# Substitutions in a nanobody against a DUF503 protein

The target was a DUF503 domain-containing protein from Bacillales.

Target sequence: MIIGTMTCHCRVPASTSLKDKRRVIKSVITRIKNRYNVSIAEVDMQDHQQLATIGMGVVANTKKQVERELNFALKVLDGEHELEVLSVDHWVG

Starting nanobody, numbered sequentially along the chain: QVQLVESGGGLVQAGDSLRLACAASGITGKLSLMGWFRQAPGKEREYIARIRWSDGTAYYADSVKGRYTISRDNAKNTAYLQMNSLKPEDTANYYCAASLPDLESDFEELVNYWGQGTQVTVSS

In silico complex, binder last:
Amino acid sequence: MIIGTMTCHCRVPASTSLKDKRRVIKSVITRIKNRYNVSIAEVDMQDHQQLATIGMGVVANTKKQVERELNFALKVLDGEHELEVLSVDHWVG
Amino acid sequence: QVQLVESGGGLVQAGDSLRLACAASGITGKLSLMGWFRQAPGKEREYIARIRWSDGTAYYADSVKGRYTISRDNAKNTAYLQMNSLKPEDTANYYCAASLPDLESDFEELVNYWGQGTQVTVSS
Repeated sequence: MIIGTMTCHCRVPASTSLKDKRRVIKSVITRIKNRYNVSIAEVDMQDHQQLATIGMGVVANTKKQVERELNFALKVLDGEHELEVLSVDHWVG
Repeated sequence: QVQLVESGGGLVQAGDSLRLACAASGITGKLSLMGWFRQAPGKEREYIARIRWSDGTAYYADSVKGRYTISRDNAKNTAYLQMNSLKPEDTANYYCAASLPDLESDFEELVNYWGQGTQVTVSS
């Protein structure tokens, strides 16, 4: 059993309120959950108007499968026009 | 987003050395790996080398091991490919590549950003 995570440090640059930020974050999390078998949530900066830390986790048989699934989800985050990915921390056990 | 711009290509003679540079701009803090591929006319794109941005650990394809060196300059967000003892067979378009996470498997399949390419031509 291989477990991997990504911690994605993000910003919603056009956000003018906490409600604006949370709308964008909930939308992208929901889209990823509906398409990929990943555990995903906002894990830090929940009260920040523009910043959000999104955590993702995958369990699979191989490191390659874990990294592939995480990278697919990451591409959705990186491609979201209302969201900027600033950095990614990755761990595989 | 991220842009990658290659430079340093050109026409050289067999046996010469050449140094390619790839400058990254934009939100570069999200990049973990940078590397190089090449594509000769009529052939598939070939992986050459990659470097881990955090600690400078370099990896090489067997086809170029011993002749090419990849390096980085973090302050300039630039990766370099030093190519020595060039042969006519090294003639190709050379592409810079980058990936967001530090993936241990299959860098060549998981590239997130590509440069436009720089031509290297080695005459006999």

All structures here, and all gains, losses and ties in binding, were computed rather than measured.

## L100I

In the computational screen, L100I was predicted to strengthen binding. In the binder's CDR3, L100 had rested against L74 and D78 on a target helix. Isoleucine kept those contacts and also reached V88 on a target strand. The two side chains are equally large and similarly hydrophobic, so the gain probably came from shape: isoleucine branches closer to the backbone. This mutant became the incumbent, the design to beat.

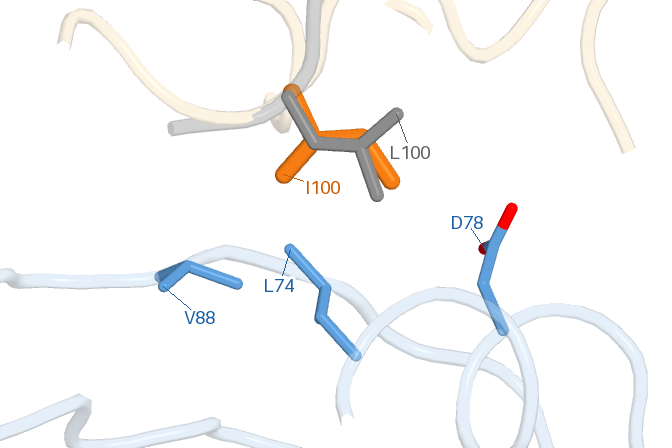
L100I with target L74, D78 and V88, showing the old side chain in gray, the new one in orange and target residues in blue. The close-ups each come from a single predicted structure, whose polar contacts are dashed; the discussion ignores those that don't recur across predictions.

## L103S and Y113T

Set against the incumbent, the L103S/Y113T mutant was predicted to be a much weaker binder. Both positions lie in CDR3, where L103 had leaned on the target's E67 and H90, and Y113 had hydrogen-bonded to its D78. With small polar residues at both, the nanobody could not be placed reliably on the target. Lost packing and lost reach were plausible causes, but their shares could not be separated.

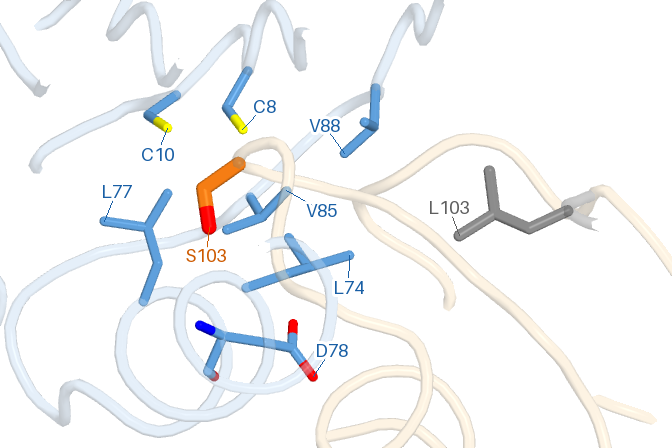
L103S, overlaid on the earlier design's pose, with target residues including L74, D78, V85 and V88.

## I27G and S105E

In the modelled complex, the I27G/S105E mutant bound less favorably than the incumbent. I27, in CDR1, had lain against the target's strand residues E84 and L86, while S105, in CDR3, had hydrogen-bonded to the target's E67. Neither replacement kept a stable contact. Glycine has no side chain to pack, and glutamate may have been repelled by E67, so either could have been responsible.

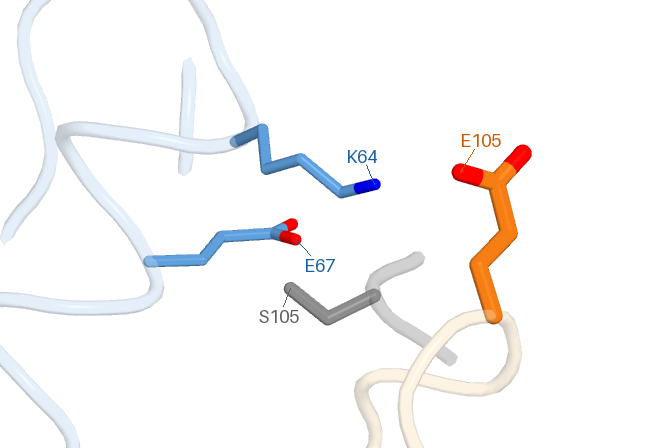
S105E with target K64 and E67.

## N112D

Between N112D and the incumbent, the predicted advantage went to the incumbent by a wide margin. N112, in CDR3, had only grazed the target's N71 and K75, yet the mutant yielded no trustworthy complex. Such light contacts did not explain so large a loss. The added charge may have disturbed an already acidic loop.

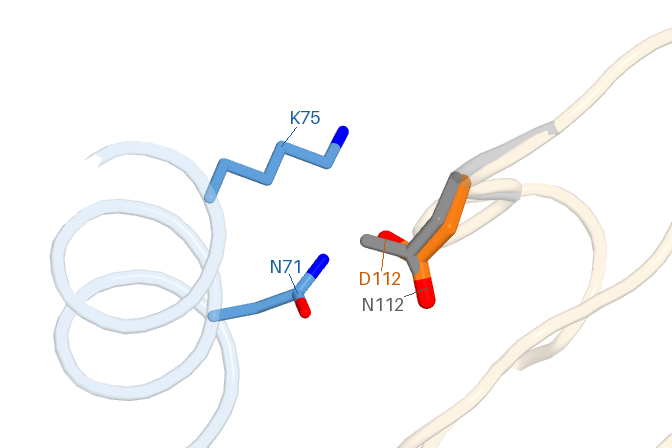
N112D, overlaid on the earlier design's pose, with target N71 and K75.

## S32K and P101I

Together, S32K and P101I were predicted to strengthen binding. In CDR1, S32 had made no lasting contact, whereas the longer lysine hydrogen-bonded to the backbone of the target's V88. In CDR3, isoleucine retained proline's contacts with the target's M6 and L74 and added V88 and H90. Nearby, the binder's K30 gained a hydrogen bond to the target's V85 backbone, while I100 lost touch with V88.

Both new side chains seemed to suit the target's strands, one offering a hydrogen-bond donor and the other more nonpolar surface, but neither could be credited alone. The pair was carried forward in the new incumbent.

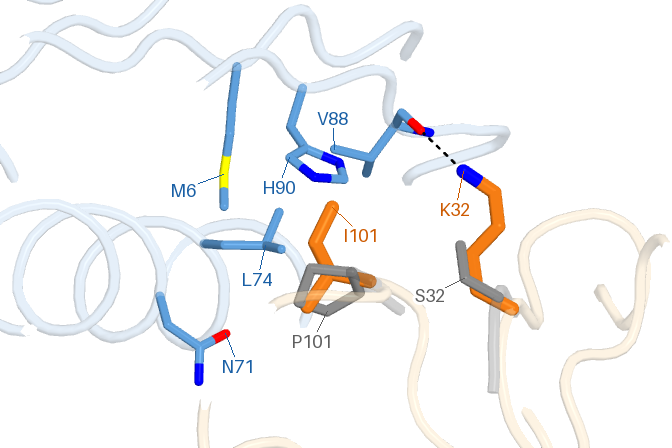
P101I and S32K with target M6, N71, L74, V88 and H90.

## Y113A

The Y113A mutant was expected to be a weaker binder than the incumbent. Alanine could not replace the hydrogen bond from this CDR3 tyrosine to the target's D78, and it found no other partner. Because the substitution came alone, it showed that the tyrosine contributed in the model, perhaps through that bond.

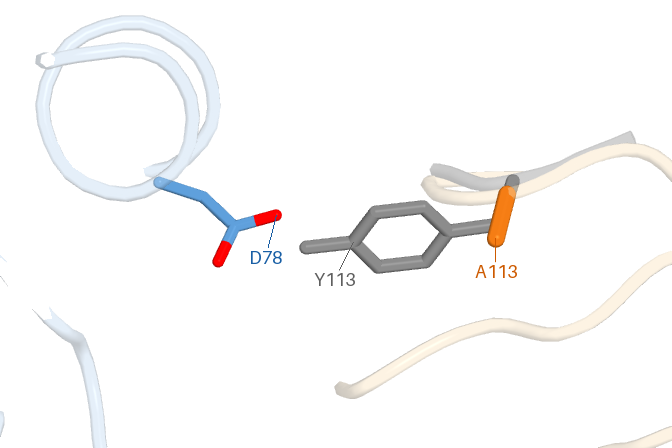
Y113A with target D78.

## L103E

In the computed complex, L103E bound far less favorably than the incumbent. The leucine had nestled against the target's E67, N71 and H90. Glutamate kept only E67, placing negative charge beside negative charge. Its neighbors shifted too: I101 traded H90 for N71, and E104 lost its packing against the target's K63 and its backbone hydrogen bond to E67. Repulsion probably unsettled this stretch of CDR3.

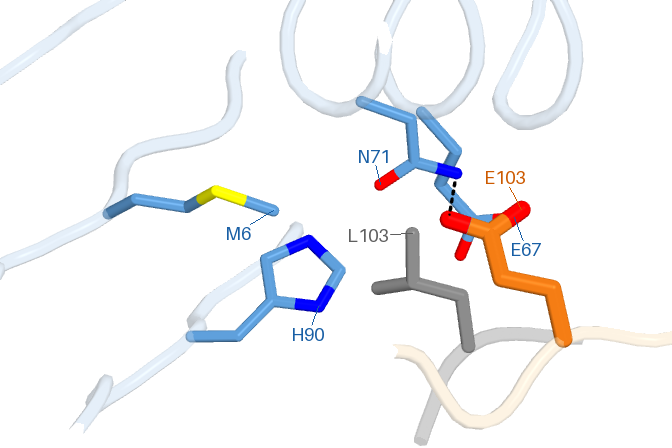
L103E with target M6, E67, N71 and H90.

## K30Y

The computed comparison of K30Y with the incumbent strongly favored the incumbent. K30, in CDR1, had formed a salt bridge with the target's D78 while touching V85 and hydrogen-bonding to its backbone. With tyrosine, no dependable binding arrangement emerged. A neutral, rigid ring was presumably a poor stand-in for a flexible, positive side chain that linked helix and strand.

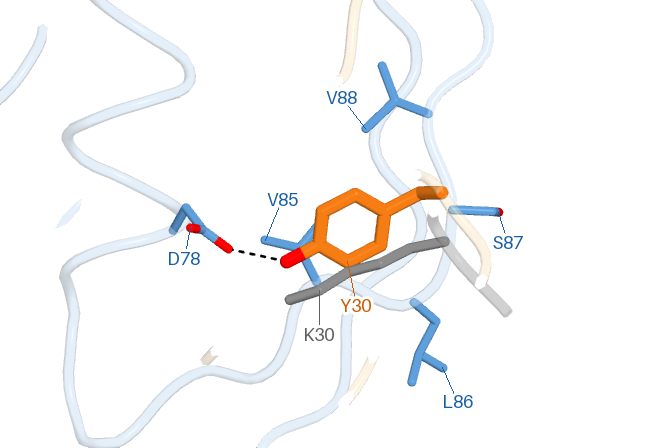
K30Y with target D78 and V85 through V88.

## L103N

The screen predicted that L103N would weaken binding. Asparagine still touched the target's E67 and H90, and it formed hydrogen bonds to N71 and H90. The binder's S105 also gained a hydrogen bond to N71, while E109 lost its backbone bond to that residue. Polar groups must shed water to pair up, so the new bonds may not have repaid the loss of leucine's hydrophobic surface.

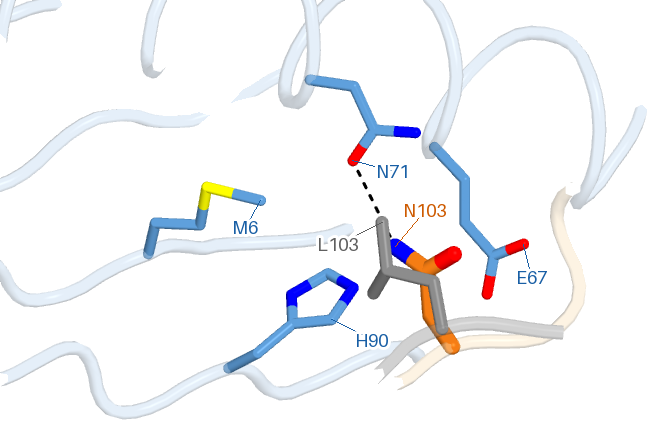
L103N with target M6, E67, N71 and H90.

## L103M

Relative to the incumbent, L103M was predicted to be a weaker binder. Methionine kept the target's E67 and H90 and exchanged N71 for L70. That swap did not obviously explain the loss, although ordering a more flexible side chain may have carried a cost. Hydrophobicity alone was apparently not enough here.

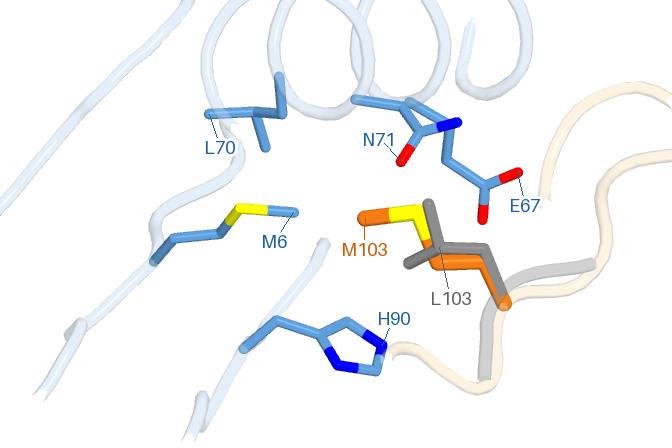
L103M with target M6, E67, L70, N71 and H90.

## D102S

In the model, D102S bound less favorably than the incumbent. The backbone of D102, in CDR3, had hydrogen-bonded to the target's H90. Serine lost that bond, and the binder's I27 slipped away from the target's L86. Since serine has the same backbone atoms, the effect was probably indirect, with aspartate helping to hold the loop's shape.

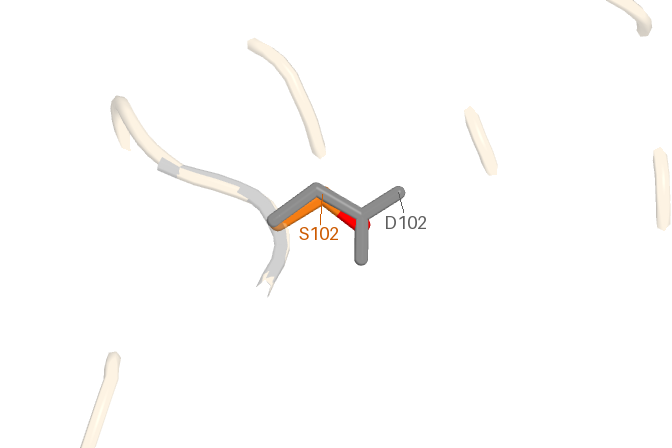
D102S, with no target residue near enough to be drawn.

## G29I

For G29I against the incumbent, the predicted advantage lay with the incumbent. Like the glycine it replaced in CDR1, isoleucine merely brushed the target's L86, and I27 lost its own contact with that residue. The extra bulk bought no packing and may have displaced the loop, since glycine allows backbone angles that isoleucine resists.

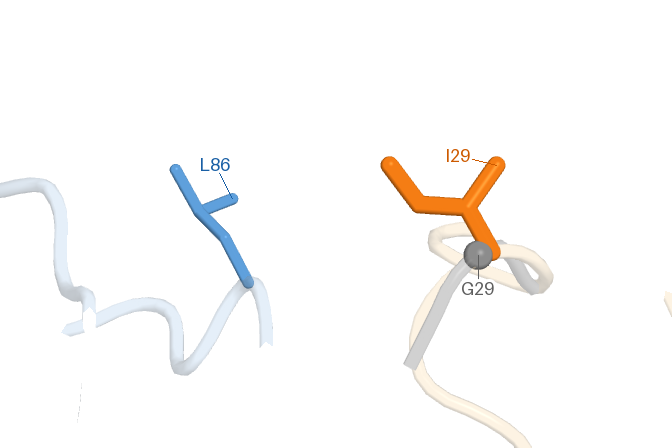
G29I with target L86.

## L103F

L103F was predicted to strengthen binding. Phenylalanine preserved leucine's contacts with the target's E67, N71 and H90 and extended to M6 and L70. Elsewhere, the binder's framework residue Q1 settled against the target's E84, and I101 lost V88.

A broad, rigid ring probably filled the space between helix and strands better than leucine, flexible methionine or the polar residues had. Methionine had also reached L70, so that contact alone was unlikely to explain the gain. This mutant became the incumbent.

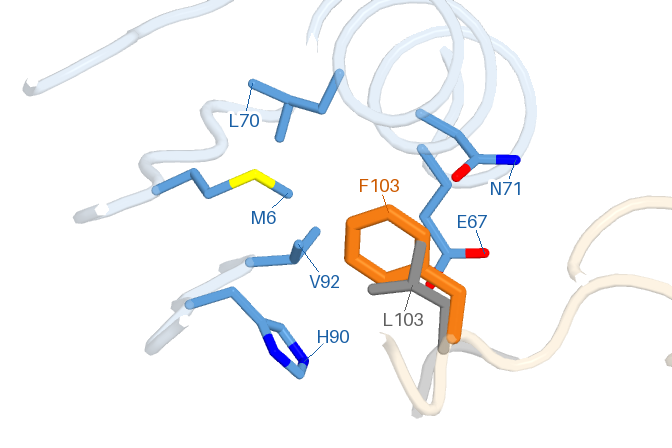
L103F with target M6, E67, L70, N71, H90 and V92.

## I100A

Compared with the incumbent, I100A was expected to be a much weaker binder. Alanine gave up the target's L74 and D78 and only skimmed V88. The rest of CDR3 adjusted: I101 swapped M6 for N71, F103 lost N71, and D102 made a backbone hydrogen bond to H90. The short side chain likely left a gap that these shifts could not make up for.

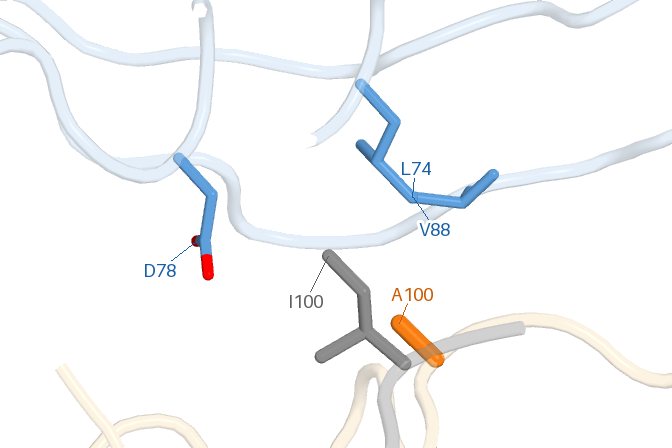
I100A with target L74, D78 and V88.

## I101L

In the modelled complex, I101L bound about as favorably as the incumbent. Leucine kept the target's M6 and L74 and touched N71 in place of H90. The binder's I100 regained V88, while F103 lost N71 and Q1 lost its contacts with L83 and E84. The site seemed to tolerate different branching at the same size. The incumbent kept I101.

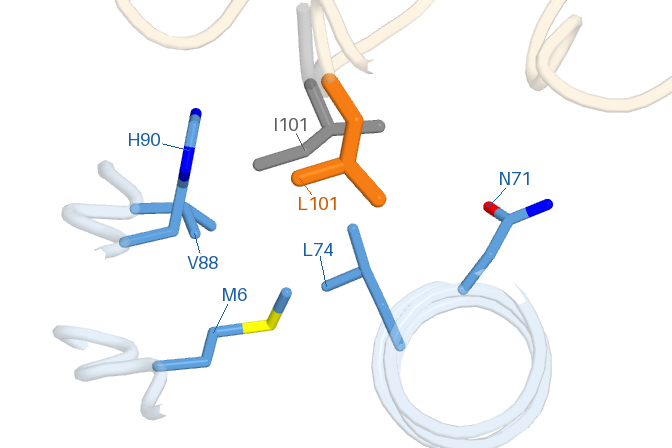
I101L with target M6, N71, L74, V88 and H90.

## I27K and Y113N

Between the I27K/Y113N mutant and the incumbent, the prediction heavily favored the incumbent. K27 stayed against the target's E84 and formed a salt bridge with it, but lost L86 and came near the like-charged R11. N113 did not sustain the hydrogen bond to D78. The binder's Q1 also lost L83 and E84, while S105 gained a backbone hydrogen bond to E67. The new salt bridge did not rescue the mutant, and the loss could not be assigned to either substitution.

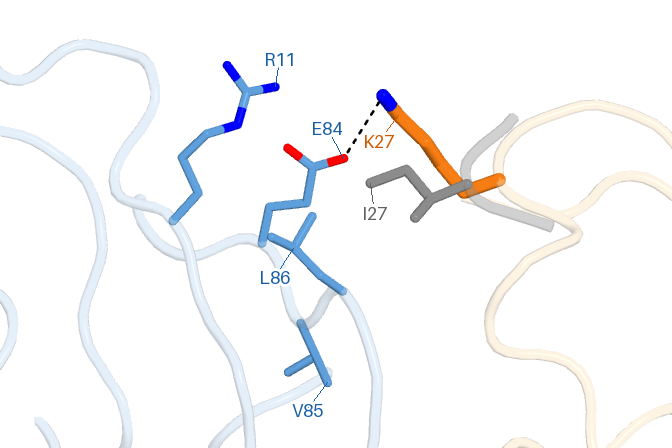
I27K with target R11, E84, V85 and L86.

## I100R

The screen predicted that I100R would weaken binding sharply. Isoleucine had sat against the target's L74 and D78, but with arginine the model found no convincing placement for the nanobody. Although D78 offered an opposite charge, the long, charged side chain probably fitted poorly into a site that preferred compact hydrophobic bulk.

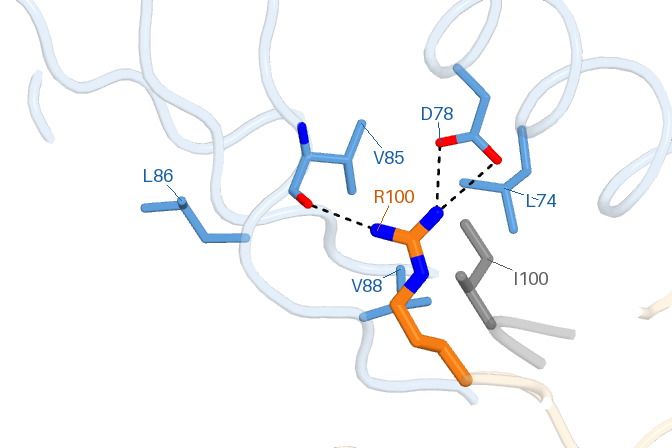
I100R with target L74, D78, V85, L86 and V88.

## V111S

Set against the incumbent, V111S was predicted to be a weaker binder. Valine and serine at this CDR3 position both made only glancing contact with the target's K75. The binder's E109 gained a salt bridge to the target's R68, and Q1 lost E84. These contacts offered no clear explanation, though valine may have supported the loop's own fold.

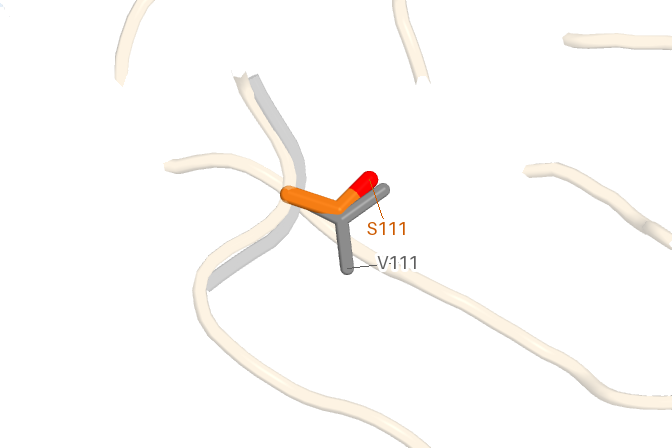
V111S, with no target residue near enough to be drawn.

## I101V

In the computed complex, I101V bound less favorably than the incumbent. Valine, shorter by a carbon, held on to the target's H90 but lost M6 and L74. The binder's D102 gained a backbone hydrogen bond to H90, and Q1 lost E84. Given the tie with leucine, reaching M6 and L74 seemed to matter more than branching pattern.

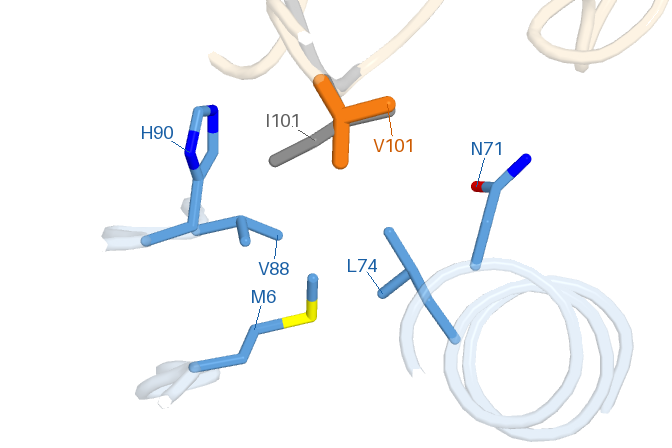
I101V with target M6, N71, L74, V88 and H90.

## The final design

The best design carried S32K, L100I, P101I and L103F. It was predicted to bind far better than the starting nanobody, and its interface was modelled with confidence.

Final sequence: QVQLVESGGGLVQAGDSLRLACAASGITGKLKLMGWFRQAPGKEREYIARIRWSDGTAYYADSVKGRYTISRDNAKNTAYLQMNSLKPEDTANYYCAASIIDFESDFEELVNYWGQGTQVTVSS

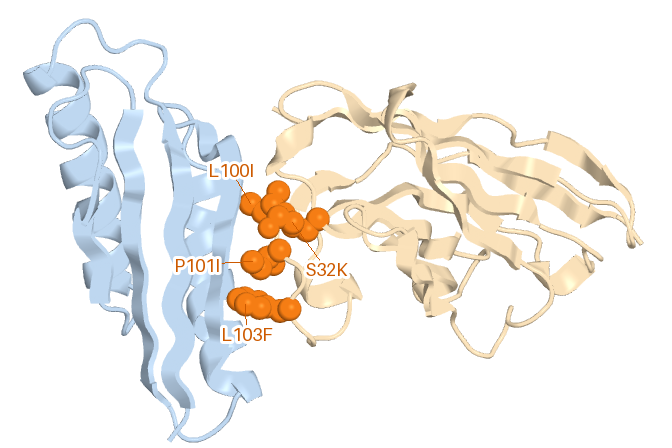
The final complex, with the target in pale blue, the binder in pale orange and side chains that differ from the start as orange spheres.

## What this target wants from a binder

The predictions favor hydrophobic CDR3 side chains fitted between the target's helix and strands. Binder position 100 did best with isoleucine against L74 and D78, position 101 with isoleucine or leucine reaching M6 and L74, and position 103 with phenylalanine spanning M6, E67, L70, N71 and H90.

Around this core, they favor keeping the binder's K30 and Y113 as polar partners for the target's D78. The final model also had K32 bonded to the V88 backbone, I27 against E84 and L86, and E104 paired with K63, although none of these was tested alone.

The predictions argue against shrinking positions 100 and 101, placing arginine at 100, or putting polar residues at 103, especially a negative charge beside the target's E67. They also favor retaining G29, D102, V111 and N112, where substitutions lowered predicted binding even though the original side chains had little direct contact with the target.